Design review of a minibinder for a Flavobacterium DUF3291 domain-containing protein

The starting design is an 81-residue minibinder that lays its first strand between strands of the target, a DUF3291 domain-containing protein from Flavobacterium, forming backbone hydrogen bonds on both sides. Its second strand, loops and helices cover the neighboring surface.

Target sequence: MSLFSVEYRLKKQMKEVKCLKYRSLKLFRIVYTMTLWRDHEHMLEFRNNGEHRNVMKDIGKIAVYGAYVSYETEKSPSWKSAIKVLNEKGKKVNY

Starting binder sequence: MERFVVAFNRLALRPPDGAPDLTPEVLKARGYTDEEIRRINAEQIEAGRGVALEDPDFNGSDVEPSPERVLRAVREVLEAL

The two are predicted to dock like this:
Amino acid sequence: MSLFSVEYRLKKQMKEVKCLKYRSLKLFRIVYTMTLWRDHEHMLEFRNNGEHRNVMKDIGKIAVYGAYVSYETEKSPSWKSAIKVLNEKGKKVNY
Amino acid sequence: MERFVVAFNRLALRPPDGAPDLTPEVLKARGYTDEEIRRINAEQIEAGRGVALEDPDFNGSDVEPSPERVLRAVREVLEAL
């Protein structure tokens, strides 16, 4: 399981469940991803099902730790603002 | 006013065995400035072994992100760390 194959399959699922926008940034071994959704229900449909669910079963093969947050916004946030929210309110996870 | 939901994730990849631990945080701890870190990342892209970021238009187009958008994103992230 490689990062490229994971991203490819997840992008397909994102389109199927109506993700509005996807951005990613890789700095060395750190990968940031940002997705925008019409509402919380659409975001949870992505996160809890399909390829995302399958990827998360094996995520420890490619990753060691991470953090995540979701929140309401009036527009797609800047990278700077998203990182601030992640640092302040994010849930940290070890894989 | 319309409201949306954003989901934002940070994932630390498993380094290969024997590889140096290169993250922005490690480089900052070693005394590198944000601009130096950005330049090192860009040099890896130029050498063809890059950890380049793709910032595509998600709406189903195979669009390469502009260099300016990538540089802006990198600077924003490094500034916020």

All structures here are predictions, and the effects on binding are likewise computed rather than measured. Every mutation is made in the binder, on the running best, which at first is the starting design.

1. Arg10 to Lys gives a binder predicted to bind more strongly than the starting design. In the first strand, both side chains lie against target Ile30, Tyr32 and Leu86, and the backbone pairs with target Ala67. Lysine gives up arginine's hydrogen bond to target Asn87. Its slimmer tip may suit this largely hydrophobic patch, though no new contact explains the gain. Lys10 is carried forward.

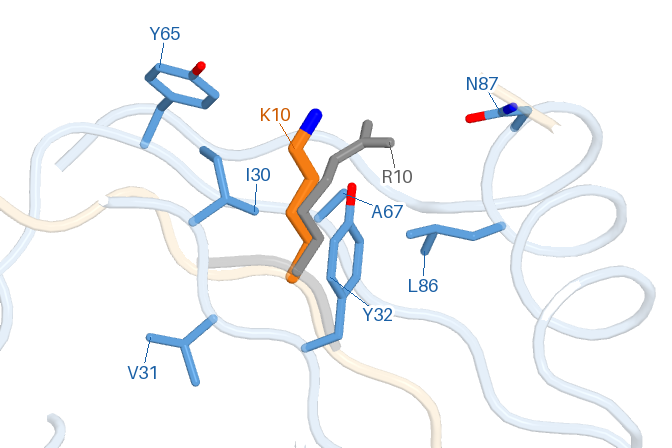
Arg10 to Lys, with the old side chain in gray, the new one in orange, and target residues including Ile30, Tyr32, Leu86 and Asn87 in blue. Throughout, dashed lines are the polar contacts of just the one model drawn; the text follows the consensus of the predictions, so the two can differ.

2. Arg14 to Pro, Ala19 to Met, Ala52 to Gly and Pro56 to His are together predicted to be strongly favorable. In the second strand, Gly52 and His56 form new backbone hydrogen bonds with target Lys26 and Tyr22, and nearby binder Gly50 forms one with target Phe28. Better strand pairing is a plausible cause, especially as replacing proline frees a backbone NH. In the loop after the first strand, Pro14 still touches target Val64 but loses arginine's hydrogen bonds to target Gly60, Ile62 and Ala63, while Met19 stays off the interface. No single mutation can take the credit, and all four are carried forward.

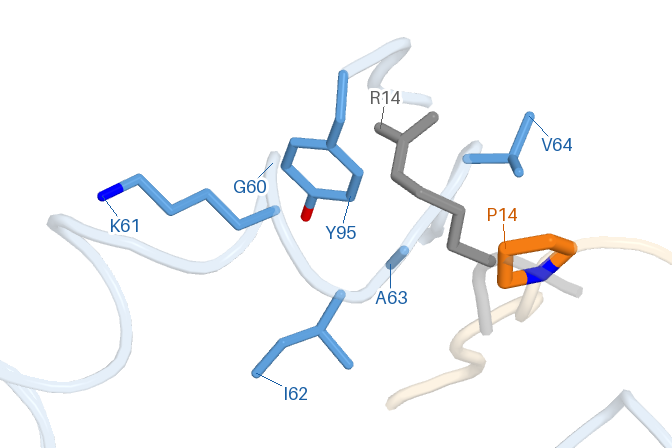
Arg14 to Pro, shown with target Gly60, Ile62, Ala63 and Val64.

3. For Phe4 to Val, Lys10 to Arg, Ala12 to Glu and Gly52 to Ala, the computed outcome against the running best is negative for binding. Val4 keeps its first-strand backbone pairing but no longer reaches target Leu20, Leu36, Arg38 or Glu74. That loss, or the return to Arg10, may outweigh a new salt bridge from Glu12 to target Arg29. Ala52 retains the backbone bond to target Lys26, so that bond does not require glycine. The mutant is set aside.

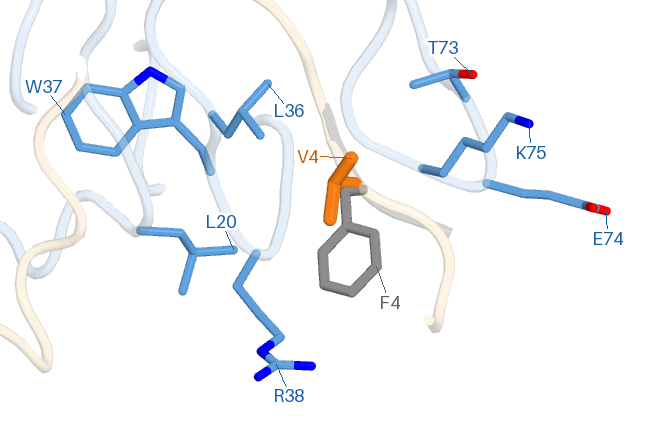
Phe4 to Val, shown with target Leu20, Leu36, Arg38, Thr73 and Glu74.

4. With Phe4 to Arg, Lys10 to Ala, Thr23 to Ser and Gly52 to Leu, the binder is predicted to bind far more weakly than the running best. Arg4 still reaches target Leu20 and Leu36, but brings a charge to these hydrophobic residues. Ala10 loses target Ile30 and Leu86, and loop residue Ser23 also lets go of Ile30. Leu52 keeps its backbone pairing, while binder Val51 parts from target Leu27 and Phe28. Thinner hydrophobic coverage probably contributes, and none of these mutations is kept.

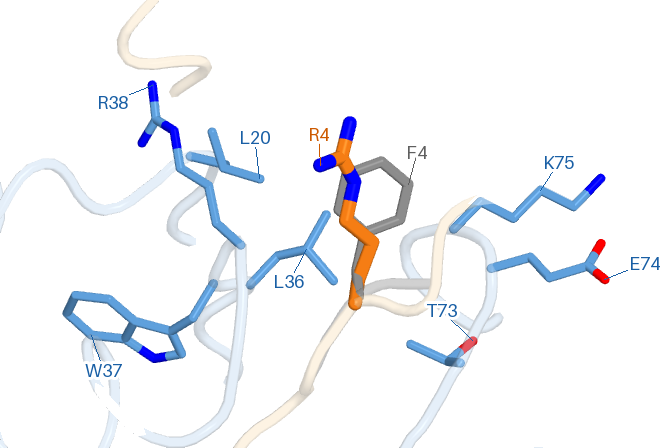
Phe4 to Arg, shown with target Leu20, Leu36, Arg38 and Thr73.

5. Lys10 to Leu, Gly50 to Pro, Gly52 to Val and Glu54 to Gly are modelled as strongly unfavorable. Backbone hydrogen bonds survive at every mutated position, but Leu10 trades target Leu86 for Tyr65, and Gly54 loses both the salt bridge to target Lys11 and the contact with target Tyr22. Binder Leu22, Thr23 and Pro24 also shed contacts. Glycine may loosen the second strand, though its share of the loss is unknown. The running best stands.

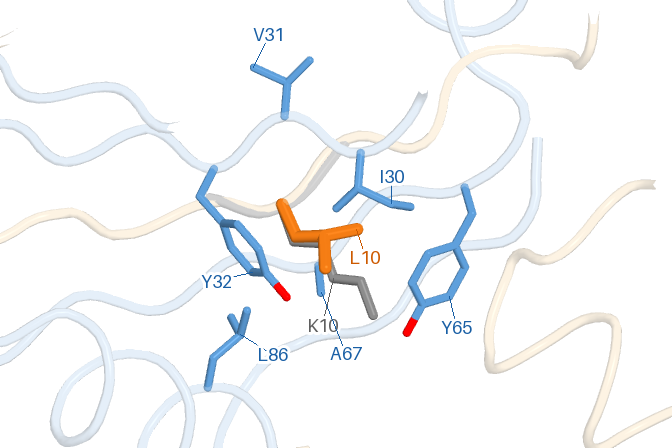
Lys10 to Leu, shown with target Ile30, Tyr32, Tyr65 and Leu86.

6. Arg38 to Val, computed against the running best, comes out negative for binding. Neither side chain at this position in the binder's second helix makes lasting contact with the target. Elsewhere, binder Gly50 loses its backbone bond to target Phe28, and binder Val51 leaves target Leu27 and Phe28. Valine is a poor helix former and might shift this region, but any such effect is indirect. Binder Arg38 stays.

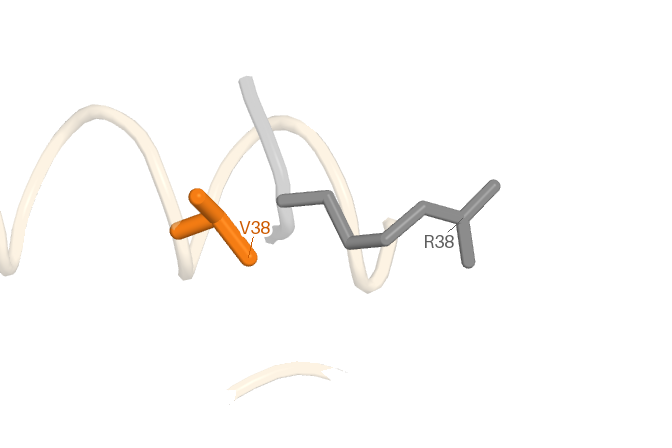
Binder Arg38 to Val, with no target residue near enough to be drawn.

7. The mutant with Lys10 to Glu, Leu11 to Ile, Leu22 to Tyr and Glu76 to Arg is expected to bind much more weakly than the running best. In the third helix, Glu76 hydrogen-bonds to the backbone of target Trp79 and Lys80, whereas Arg76 does not engage the target. Glu10 gains a hydrogen bond to target Tyr32 but loses target Leu86, Ile11 exchanges target Ile59 for Tyr68, and Tyr22 remains against target Phe28. Either charge reversal could be costly, and the set is dropped.

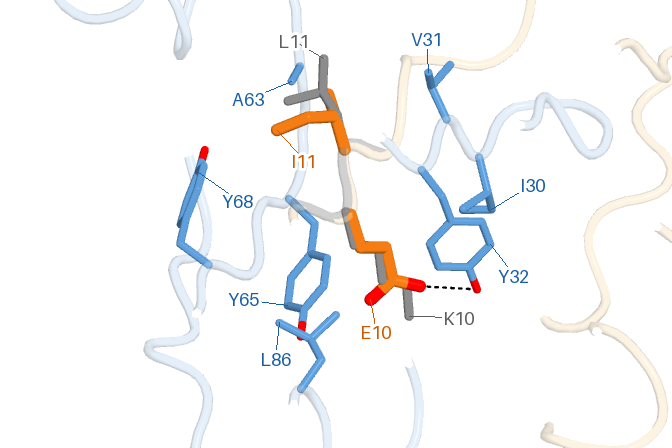
Lys10 to Glu and Leu11 to Ile, shown with target Ile30, Val31, Tyr32, Tyr68 and Leu86.

8. Asn9 to Glu, Arg49 to Phe, Glu54 to Ile and Ala73 to Met are predicted to be highly unfavorable. Glu9 keeps its pairing with target Thr33, adds a hydrogen bond to target His52 and meets target Tyr68. Ile54 forfeits the salt bridge to target Lys11, and Phe49 sits clear of the target. Met73 touches target Trp79 instead of Leu25, while binder Leu53 loses that tryptophan. A charge within the shared sheet or crowding near the tryptophan could be responsible. None of these mutations is retained.

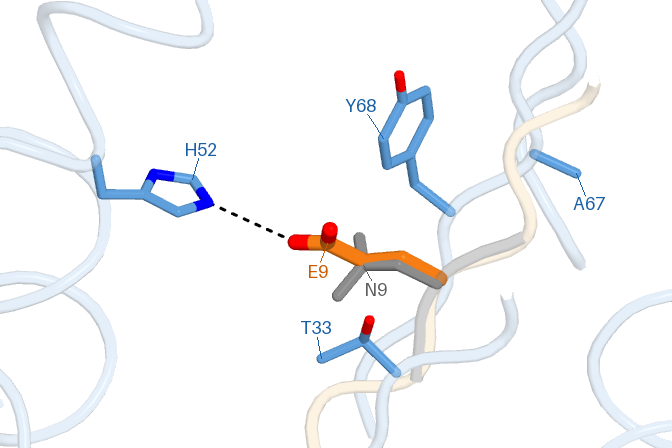
Asn9 to Glu, shown with target Thr33, His52, Ala67 and Tyr68.

9. For Glu79 to Ile, the computed outcome is strongly negative relative to the running best. Glu79, in the third helix, rests against target Lys80 and forms a salt bridge with it. Isoleucine does neither. Since this is the only mutation, the result suggests that the charge pair matters, and Glu79 stays.

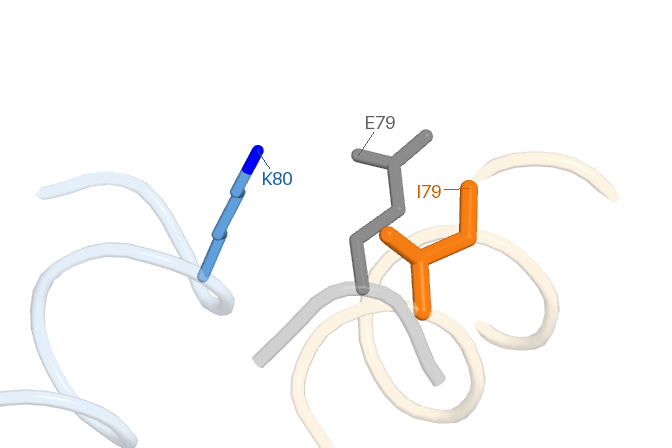
Glu79 to Ile, shown with target Lys80.

10. Glu76 to Leu yields a binder predicted to bind far more weakly than the running best. Leucine loses the packing and hydrogen bonds to target Trp79 and Lys80, and the salt bridge from binder Glu79 disappears too. These target residues begin a helix, where exposed backbone NH groups typically welcome a carboxylate. Glu76 probably caps that helix, which leucine cannot do, and it is retained.

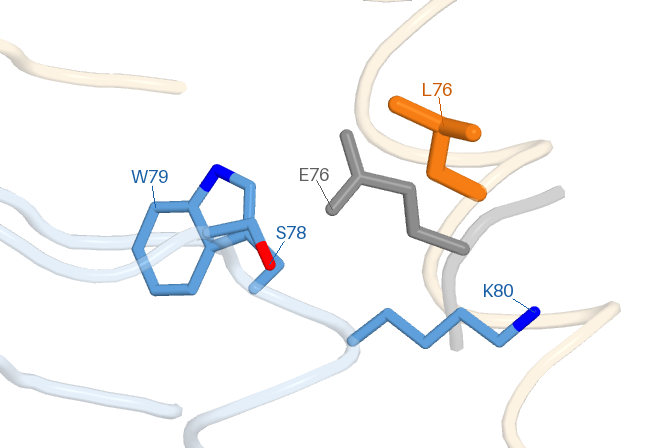
Glu76 to Leu, shown with target Ser78, Trp79 and Lys80.

11. Phe4 to Met, Leu11 to Val, Leu22 to Ile and Ala80 to Ile are modelled as very unfavorable. Met4 holds target Leu20 and Leu36 but exchanges target Arg38 and Glu74 for Lys75. The shorter Val11 no longer reaches target Ile59. Ile22 keeps target Phe28, and Ile80, in the third helix, keeps target Lys80 and Ile83 but loses Lys84. All the replacements are hydrophobic, so shape seems to matter somewhere in this set. The running best is unchanged.

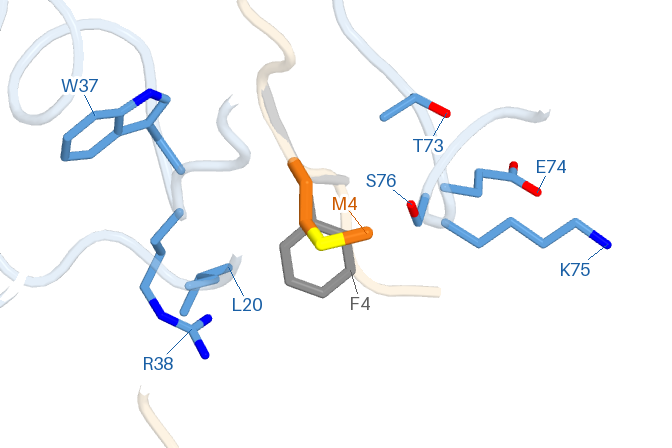
Phe4 to Met, shown with target Leu20, Arg38, Glu74 and Lys75.

12. Val6 to Leu, Lys10 to Tyr, Glu76 to Met and Ala80 to Glu, computed against the running best, are sharply negative for binding. In the first strand, Leu6 swaps target Thr73 for Leu36, and Tyr10 spreads onto target Tyr65, Gly66 and Ala67. Glu80 loses target Lys84, while its backbone bonds to target Asn87. Met76 still lies against target Trp79 and Lys80 but makes no hydrogen bonds to them, and binder Glu79 again loses its salt bridge. Extra packing apparently fails to replace these polar contacts, and the mutant is set aside.

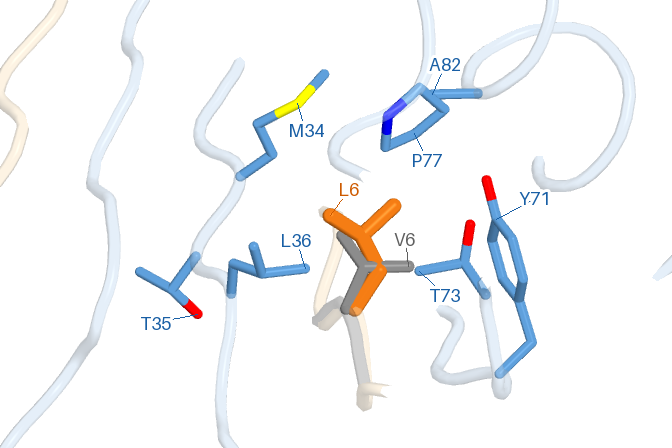
Val6 to Leu, shown with target Met34, Leu36, Tyr71, Thr73 and Pro77.

13. With Asn41 to Tyr, the binder is predicted to bind more strongly than the running best. From the second helix, asparagine touches only target Phe28, whereas tyrosine covers target Leu27 as well. An aromatic ring plausibly suits this hydrophobic pair better than a small amide does, even though binder Val51 and Val74 lose contact with that leucine. Tyr41 is carried forward.

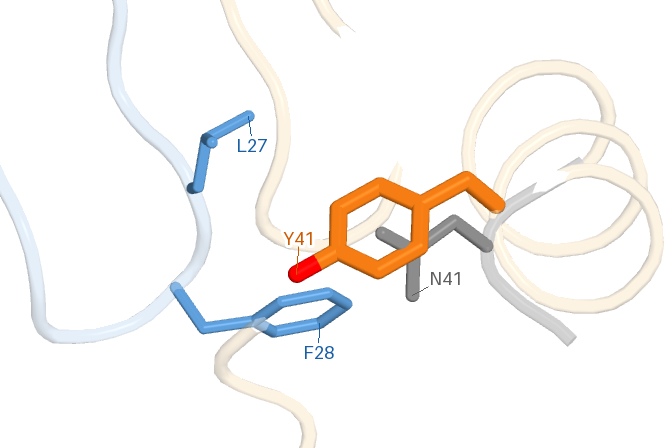
Asn41 to Tyr, shown with target Leu27 and Phe28.

14. Glu54 to Met has essentially no predicted effect on binding. Glutamate forms a salt bridge with target Lys11 but also sits near the like charge of target Glu7. Methionine loses the bridge, rests against that Glu7, and keeps the contact with target Tyr22 and the backbone bond to target Ser24. Lost attraction and relieved repulsion may roughly cancel. The running best keeps Glu54.

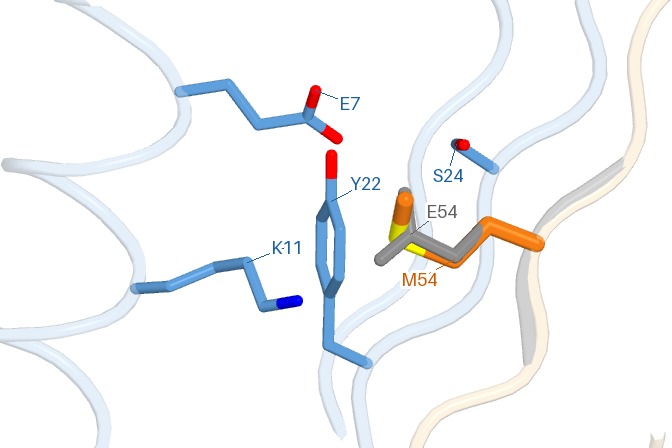
Glu54 to Met, shown with target Glu7, Lys11, Tyr22 and Ser24.

15. For Glu76 to Val, the computed outcome against the running best is strongly negative. Valine touches target Lys80 but loses target Trp79 and the hydrogen bonds to the backbone of both. This fits the capping interpretation, since arginine, leucine and methionine also lack a carboxylate and lose the same bonds. Glu76 stays.

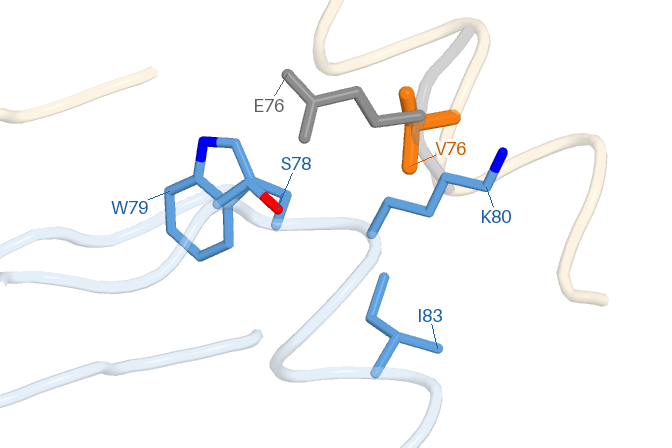
Glu76 to Val, shown with target Ser78, Trp79, Lys80 and Ile83.

16. Phe8 to His gives a binder expected to bind far more weakly than the running best. From the first strand, phenylalanine fills a pocket that includes target Tyr32, Met34, Trp79, Ala82, Ile83 and Leu86. Histidine hydrogen-bonds to target Tyr71 and meets target Val69 and Pro77, but leaves target Tyr32, Thr33, Trp79 and Ile83. The new bond probably cannot repay the cost of burying a smaller, polar ring. Phe8 stays.

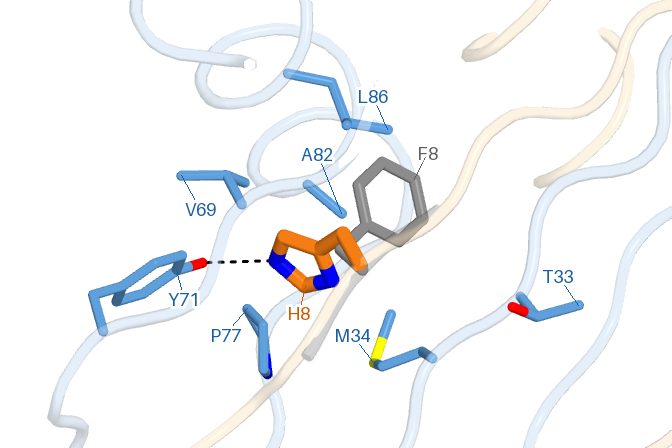
Phe8 to His, shown with target Met34, Val69, Tyr71, Pro77, Ala82 and Leu86.

The best design overall is mutant 13, which carries Arg10 to Lys, Arg14 to Pro, Ala19 to Met, Asn41 to Tyr, Ala52 to Gly and Pro56 to His. It is predicted to bind far more strongly than the starting design, and its interface is modelled with confidence.

Final binder sequence: MERFVVAFNKLALPPPDGMPDLTPEVLKARGYTDEEIRRIYAEQIEAGRGVGLEDHDFNGSDVEPSPERVLRAVREVLEAL

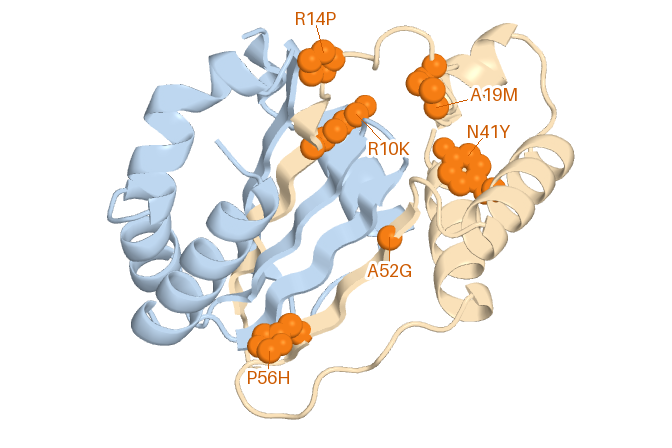
The whole final complex, with the target in pale blue, the binder in pale orange, and side chains that differ from the start as orange spheres.

The predictions favor a binder whose first strand pairs with the target on both sides and places Phe8 in the hydrophobic pocket. They prefer lysine to arginine at position 10, and an aromatic side chain such as Tyr41 over target Leu27 and Phe28. In the third helix they favor acidic residues, with Glu76 at the backbone of target Trp79 and Lys80, and Glu79 paired with that lysine's charge.

Support for binder Phe4, Val6 and Leu11 comes only from combined mutations, as does support for a second strand paired through Gly52 and His56. Position 54 accepts glutamate or methionine about equally. The predictions argue against histidine at position 8, hydrophobic replacements at 76 or 79, and valine at binder position 38, even though it lies away from the interface.